# Designing a minibinder against TauB

The binder covers a surface of loops, helices and short stretches of strand, where exposed leucines, prolines and a tryptophan lie among lysines and arginines. This surface belongs to TauB, a taurine import ATP-binding protein from Bacillota.

Target sequence: MLSVDRLCVGYRTKKANIPVVRDLSFCMESERVLAILGPSGCGKSTLIGSLAGTVPIKSGTMTVFENGNPEPLSPKTHRIGVIPQNLGLLPWKTVRDNCLLPLRLRREPVTEERRKEIREIWQALDLMPLLDRYPTQLSGGQAQRAAVARAFILRPDLLLMDEPFSALDEITRQDARELFLSLWKRRPAVAILVTHSIEEALYLGHSVFVMGKREGKILLKTENPFFGVSDPRQPEYRQIRRLLRGRLRPDEEEDE

Starting binder, 64 residues: MSEKKKKKLRKKVKKLVKKFGGEYVDEEDLDNMTYESMIFYLMMRYLVAKDPEERKEILKILND

Folding the sequences together gives this model.
Amino acid sequence: MLSVDRLCVGYRTKKANIPVVRDLSFCMESERVLAILGPSGCGKSTLIGSLAGTVPIKSGTMTVFENGNPEPLSPKTHRIGVIPQNLGLLPWKTVRDNCLLPLRLRREPVTEERRKEIREIWQALDLMPLLDRYPTQLSGGQAQRAAVARAFILRPDLLLMDEPFSALDEITRQDARELFLSLWKRRPAVAILVTHSIEEALYLGHSVFVMGKREGKILLKTENPFFGVSDPRQPEYRQIRRLLRGRLRPDEEEDE
Amino acid sequence: MSEKKKKKLRKKVKKLVKKFGGEYVDEEDLDNMTYESMIFYLMMRYLVAKDPEERKEILKILND
Repeated sequence: MLSVDRLCVGYRTKKANIPVVRDLSFCMESERVLAILGPSGCGKSTLIGSLAGTVPIKSGTMTVFENGNPEPLSPKTHRIGVIPQNLGLLPWKTVRDNCLLPLRLRREPVTEERRKEIREIWQALDLMPLLDRYPTQLSGGQAQRAAVARAFILRPDLLLMDEPFSALDEITRQDARELFLSLWKRRPAVAILVTHSIEEALYLGHSVFVMGKREGKILLKTENPFFGVSDPRQPEYRQIRRLLRGRLRPDEEEDE
Repeated sequence: MSEKKKKKLRKKVKKLVKKFGGEYVDEEDLDNMTYESMIFYLMMRYLVAKDPEERKEILKILND
């Protein structure tokens, strides 16, 4: 379980404008995906950065509960995987080297059993023939799969995803989401996905939050009965889509 | 991004690597890093660093 309590983060200076998140609280259970919807610049990336520890917080706490015992969220004690919006592949390193980066930086020995697991991840993501290529030689979908492999190879306790599918075209995007979910189900981790796509939030999130334009305020928290459903036809799906869309754009919605 | 800001960041990354080690990244890699690659490398390094002093130094660089 992850608990975020009264988190305040972000700042504006002459050189930096990190969107402010003020007084944010939420909890999430283990082995679940939280999708956070919000408009550009609303503080979604600031929240990801604060959870990763790369953006300093002003106040509040971020706690992981293990067997009921509270422990501060920390990269010292927790394996935190990140998929940034630009995927973060190093252009001068191969796909193989990019995927193994977290383990190499940890100086973590790779046992034979780990090599087998890593190969299975590469096989599941259709990366085996691409391992010796460089990121500039990849399609957008292939690059995205490489970033996903990197995150799962770490065996994260917490997985943080900042618009991980945004650069893909519409057809490729759904295929990438399906591959991500299939891999996540093999070793479920606490995961937070920030996105602007309602369809993405409803496919990948067990819960969906809507973050408002100002100060990262959470306008809506809802459980999502359509987690993992590829083509929902029920009227309830259209209803939850309209609810989420209305909260993202509280102004007059343009008629469709 | 200005070349001045990129050059300043590269110096800081080189000092970090010299002080705390950098087996995965050599001098040629450091000389060829883009601004964005250096930021991502620092982020990943922060997320896995076990030395509290290393983490503090990385955050100083990232928040400068």

All structures and binding outcomes here are computational estimates, not measurements. Each candidate mutates the reference, the best design so far. Mutated residues are always the binder's, and the residues they contact are TauB's.

## 1. Positions 29, 46, 47 and 59

What follows from glutamine in place of Asp29, threonine in place of Tyr46, glycine in place of Leu47 and asparagine in place of Leu59? The originals touch, respectively, TauB's Trp92 and Lys93; Gly53, Thr54 and Pro75; Ala52, Ile80 and Val82; and Thr54.

Result: The calculation disfavors this candidate. No reliable complex emerges, and no single mutation can be blamed.

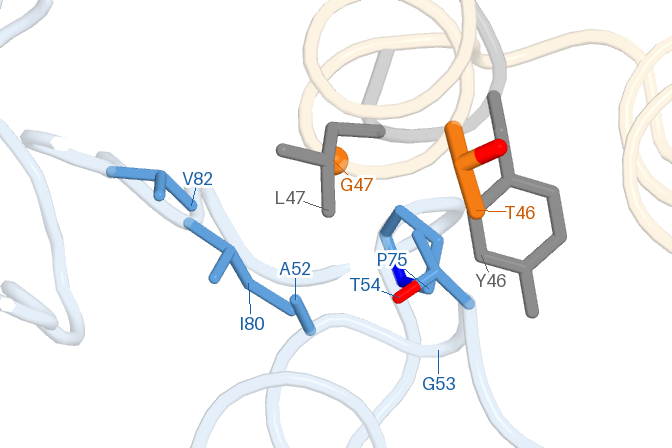
Threonine in place of Tyr46 and glycine in place of Leu47 near TauB's Gly53 and Ile80, with old side chains gray, new ones orange and target residues blue. These views use one predicted model apiece and draw its polar contacts as dashes; a bond that most other predictions lack is treated as absent in the text.

## 2. Positions 24, 40 and 46

What about glutamate in place of Tyr24, asparagine in place of Phe40 and arginine in place of Tyr46? Loop residue Tyr24 touches Lys93, Asp97, Leu101 and Arg104. In helix 3, Phe40 meets Pro84, Gly88 and Arg150, while Tyr46 hydrogen-bonds to Gly53.

Result: Little changes, and the reference stays. Binder Asn40 and Glu36 gain hydrogen bonds to Asn86, perhaps offsetting lost packing.

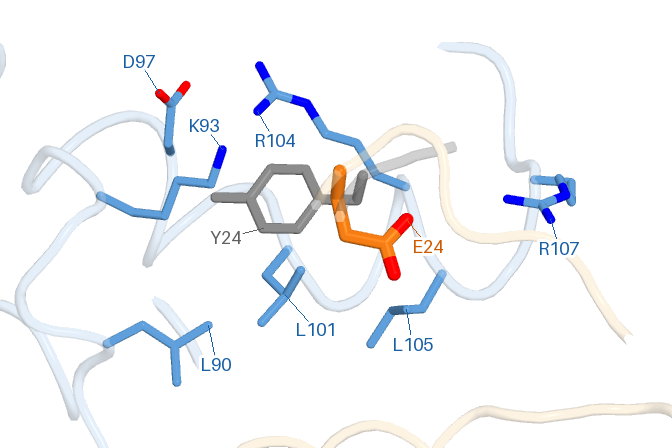
Glutamate in place of Tyr24, near TauB's Lys93 and Leu101.

## 3. Position 29

Asp29, in helix 2, hydrogen-bonds to Trp92 and forms a salt bridge with Lys93. Can leucine serve in its place?

Result: Leucine is disfavored. The binder's placement becomes uncertain, probably because a hydrocarbon side chain makes neither bond.

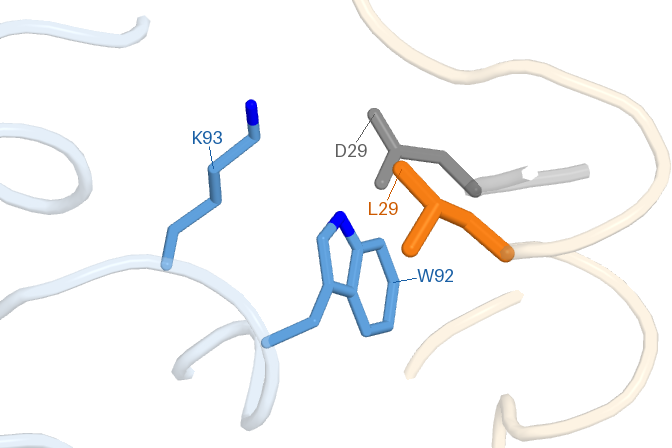
Leucine in place of Asp29, beside TauB's Trp92 and Lys93.

## 4. Position 59

Leu59, in helix 4, rests against Thr54. How does valine fare in its place?

Result: It is disfavored, with no dependable binding arrangement. Valine may be too short to reach the target loop.

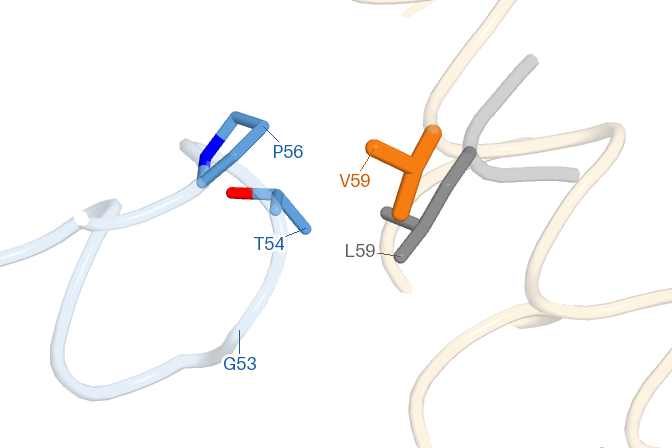
Valine in place of Leu59, near TauB's Thr54.

## 5. Positions 24, 40, 46 and 59

What if serine in place of Tyr24 and phenylalanine in place of Leu59 join asparagine in place of Phe40 and arginine in place of Tyr46? The old contacts include Leu101, Thr54, Arg150 and Pro75, respectively.

Result: The calculation is indifferent, so nothing carries forward. Phe59 reaches Val55 and Pro56, while Ser24 keeps only its backbone bond to Lys93; gains and losses may cancel.

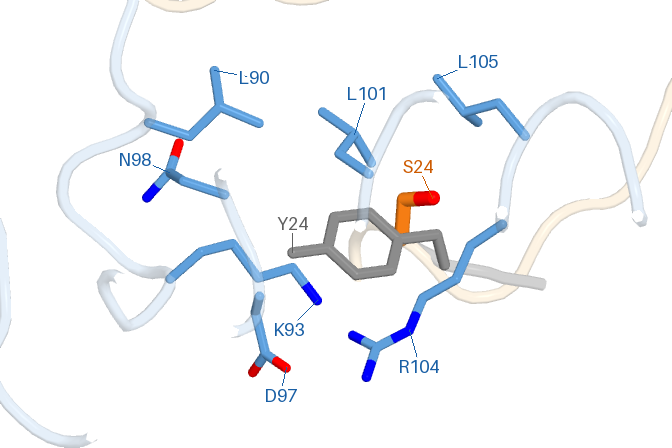
Serine in place of Tyr24, near TauB's Lys93 and Asp97.

## 6. Positions 40 and 47

Phe40 lies against Gly88 and Arg150, and Leu47 against Ile80 and Val82. What comes of aspartate in place of Phe40 and phenylalanine in place of Leu47?

Result: The pair is disfavored and cannot be placed confidently. A buried charge or a crowded ring could be responsible.

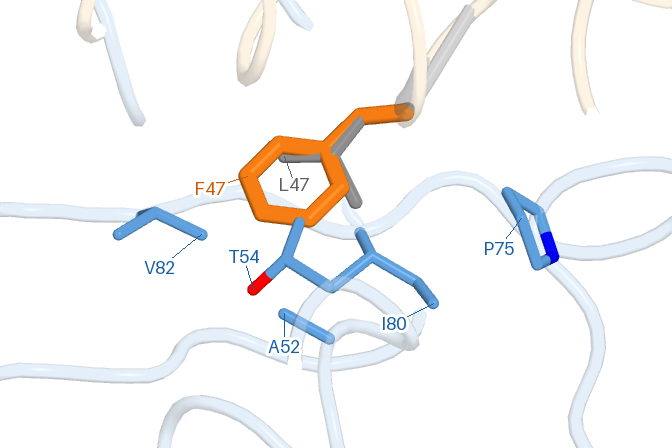
Phenylalanine in place of Leu47, overlaid on the reference pose near TauB's Ile80 and Val82.

## 7. Positions 24 and 29

How about tryptophan in place of Tyr24 and glutamine in place of Asp29, where both originals contact Lys93?

Result: The calculation disfavors them and finds no convincing complex. Losing aspartate's charge may matter, as in candidate 3.

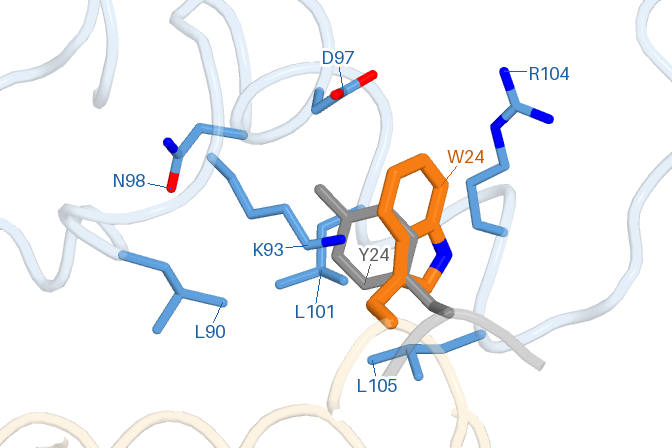
Tryptophan in place of Tyr24, near TauB's Lys93 and Leu101.

## 8. Position 23

Loop residue Glu23 only grazes Arg107. What does leucine do in its place?

Result: It is neither favored nor disfavored, and the reference stands. Leucine merely brushes Leu105 and Arg107, apparently trading one marginal contact for another.

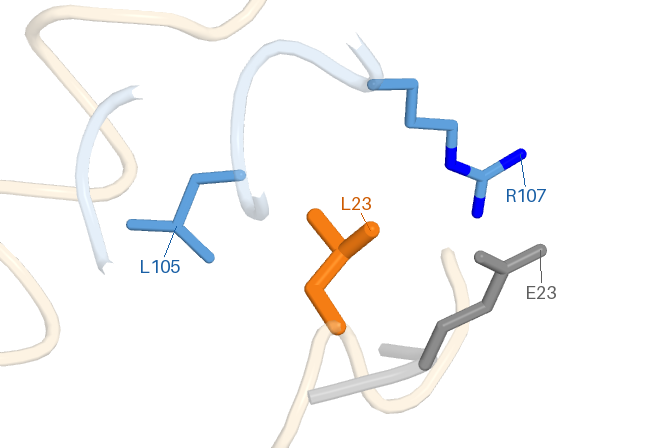
Leucine in place of Glu23, beside TauB's Leu105 and Arg107.

## 9. Positions 46 and 59

Tyr46 and Leu59 both lean on Thr54. What happens with threonine in place of Tyr46 and histidine in place of Leu59?

Result: This candidate is disfavored. Its position is unresolved, possibly because shorter or more polar side chains cover that loop poorly.

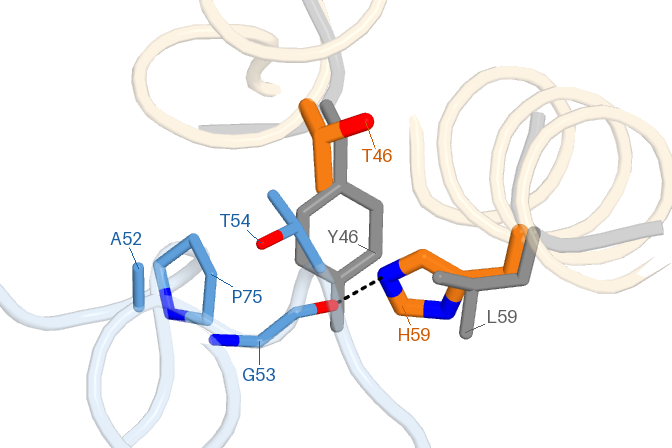
Threonine in place of Tyr46 and histidine in place of Leu59, around TauB's Thr54.

## 10. Positions 40, 43 and 47

How does helix 3 fare with asparagine in place of Phe40, lysine in place of Met43 and threonine in place of Leu47? Phe40 touches Pro84, Gly88 and Arg150; Met43 touches Thr54 and Val82; Leu47 touches Ala52, Ile80 and Val82.

Result: Strongly favored, this becomes the reference. Lys43 retains Thr54, and Thr47 makes only faint contact. Binder Asn40 and Glu36 hydrogen-bond to Asn86, binder Phe20 bonds through its backbone to Arg107, and binder Tyr41 meets Leu90. Similar contacts appeared without benefit in candidate 2, so they do not fully explain the gain.

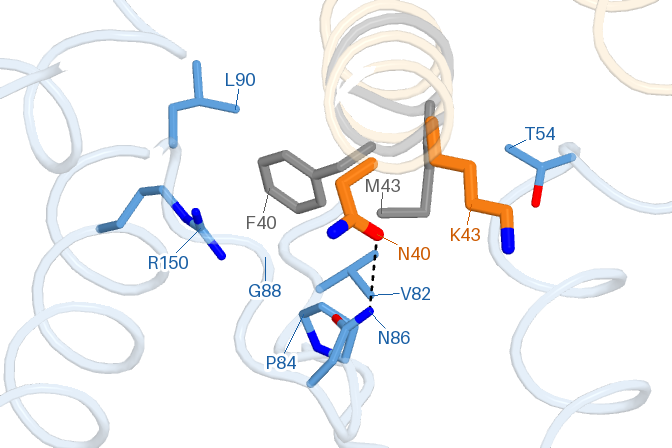
Asparagine in place of Phe40 and lysine in place of Met43, near TauB's Asn86 and Thr54.

## 11. Position 44

Met44, in helix 3, nestles against Leu101, Pro102 and Arg150. Does asparagine suit its place?

Result: The calculation strongly disfavors it and yields no trustworthy pose. This patch probably needs a long, nonpolar side chain.

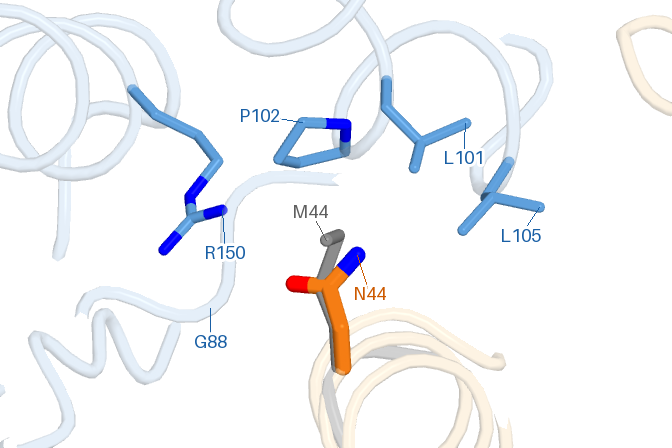
Asparagine in place of Met44, overlaid on the reference pose near TauB's Pro102 and Arg150.

## 12. Positions 49 and 59

Loop residue Ala49 skims Pro75, and Leu59 contacts Thr54. What about serine in place of Ala49 and phenylalanine in place of Leu59?

Result: The pair is favored and carried forward. Phe59 spans Thr54, Val55 and Pro56, and binder Asn63 hydrogen-bonds to Thr54's backbone. Ser49 stays peripheral, so the broader packing may help, though neither mutation is tested alone.

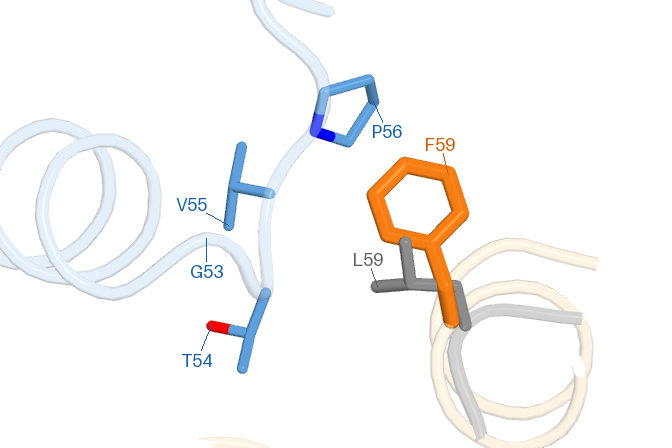
Phenylalanine in place of Leu59, beside TauB's Thr54, Val55 and Pro56.

## 13. Positions 44, 55 and 62

What follows from aspartate in place of Met44, tyrosine in place of Arg55 and glutamine in place of Leu62? Met44 touches Pro102 and Arg150, Arg55 touches Pro75 and Lys76, and Leu62 touches Thr54.

Result: The set is heavily disfavored, leaving no reliable complex. Another short polar residue at position 44 could be enough to explain it.

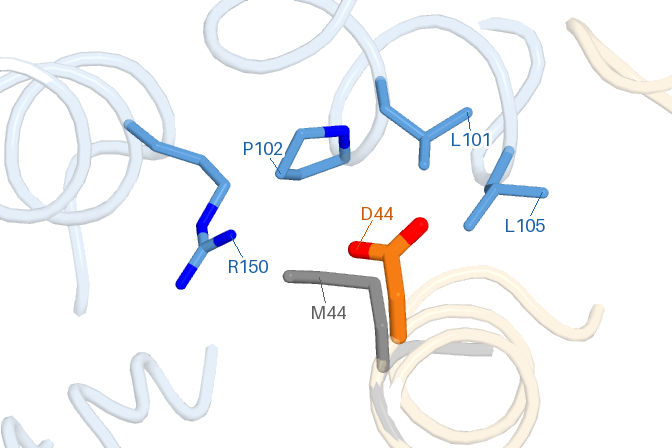
Aspartate in place of Met44, overlaid on the reference pose near TauB's Pro102 and Arg150.

## 14. Position 23

Glu23 now forms a salt bridge with Arg107. How does leucine fare in its place here?

Result: The calculation disfavors it. Leucine settles against Leu105 and Arg107, which apparently fails to repay the lost charge pair.

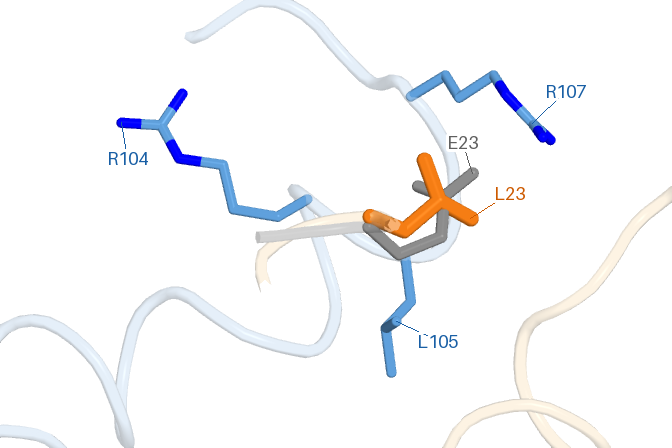
Leucine in place of Glu23, near TauB's Arg104, Leu105 and Arg107.

## 15. Position 62

Leu62, in helix 4, contacts Thr54. What does alanine do in its place?

Result: Alanine is strongly disfavored. It makes no lasting contact, and binder Phe59 loses Thr54 and Val55, suggesting that leucine also braces the neighboring ring.

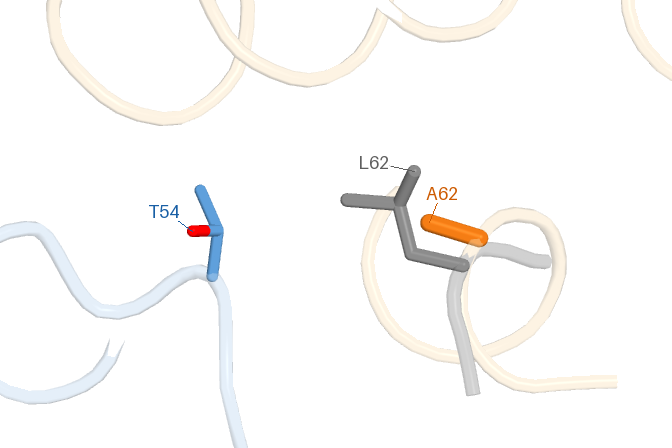
Alanine in place of Leu62, near TauB's Thr54.

## 16. Position 46

Tyr46 hydrogen-bonds to Gly53's backbone and touches Thr54 and Pro75. What about arginine in its place?

Result: Arginine is favored and joins the reference. It keeps the Gly53 and Thr54 contacts, while binder Thr47 bonds to Ala52's backbone and binder Met44 reaches Leu105. A flexible side chain may let helix 3 settle better, although binder Val48 loses Leu154.

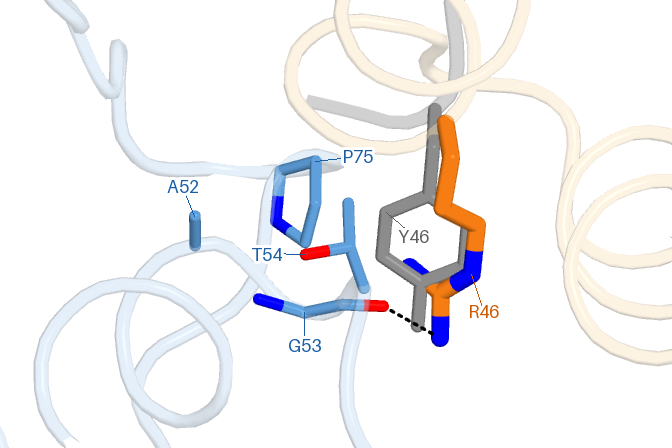
Arginine in place of Tyr46, beside TauB's Gly53 and Thr54.

## 17. Positions 33, 47 and 50

What comes of phenylalanine in place of Met33, glutamine in place of Thr47 and proline in place of Lys50? Thr47 bonds to Ala52; in the binder's loops, Met33 touches Trp92, and Lys50 touches Lys76 and Arg106.

Result: This combination is disfavored. Phe33 retains Trp92, but Gln47 lacks the hydrogen bond and Pro50 hardly reaches TauB; either loss could contribute.

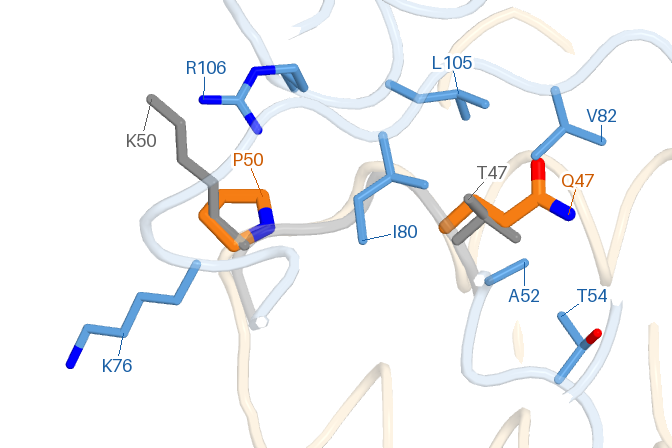
Glutamine in place of Thr47 and proline in place of Lys50, near TauB's Ala52 and Arg106.

## 18. Positions 23, 24, 28 and 37

What happens with leucine in place of Glu23, glycine in place of Tyr24, lysine in place of Glu28 and aspartate in place of Ser37? Glu23 pairs with Arg107, Tyr24 contacts Lys93, Asp97, Leu100, Leu101 and Arg104, Glu28 has no consistent partner, and Ser37 touches Trp92.

Result: The calculation favors the set, and all four are kept. Leu23 lies against Leu105 and Arg107, Gly24 retains only the backbone bond to Lys93, Lys28 stays free, and Asp37 adds Pro91. These contacts do not clearly explain the gain, especially as Leu23 alone never helped.

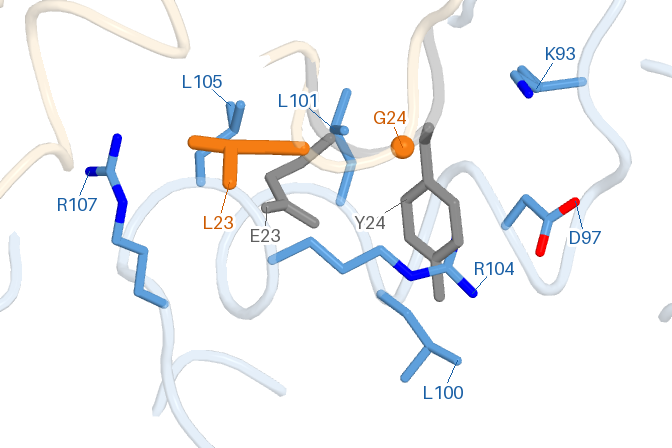
Glycine in place of Tyr24 and leucine in place of Glu23, near TauB's Lys93, Leu105 and Arg107.

## What does TauB want from a binder?

Candidate 18 is the best overall, strongly favored over the start, and includes the mutations of candidates 10, 12 and 16.

Final sequence: MSEKKKKKLRKKVKKLVKKFGGLGVDEKDLDNMTYEDMINYLKMRRTVSKDPEERKEIFKILND

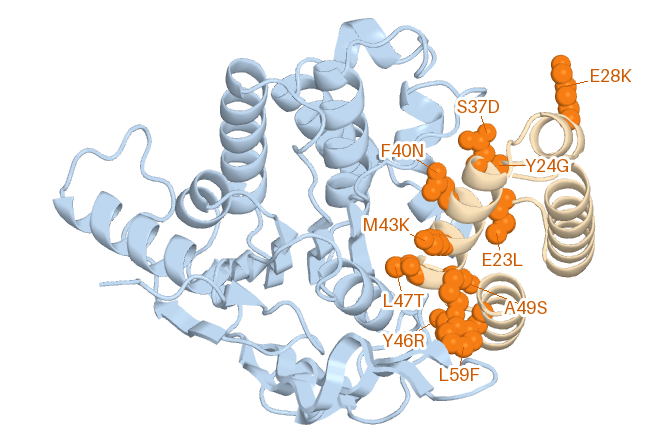
The final complex, with TauB pale blue, the binder pale orange and side chains that differ from the start as orange spheres.

The predictions favor substantial nonpolar side chains in two places: binder Met44 against TauB's Pro102 and Leu105, and binder Phe59 and Leu62 on the loop around TauB's Thr54. They also favor binder Asp29 opposite TauB's Lys93, and a largely polar face on helix 3. There, binder Glu36 and Asn40 hydrogen-bond to TauB's Asn86, while binder Arg46 and Thr47 bond to the target backbone. Binder position 24 can manage with its backbone bond alone, at least alongside other mutations.

For predicted binding, avoid short polar residues at 44, losing the negative charge at 29, and shrinking 59 or 62. Judge each mutation in context, since leucine at 23 is neutral in one reference, disfavored in another and present in the best design.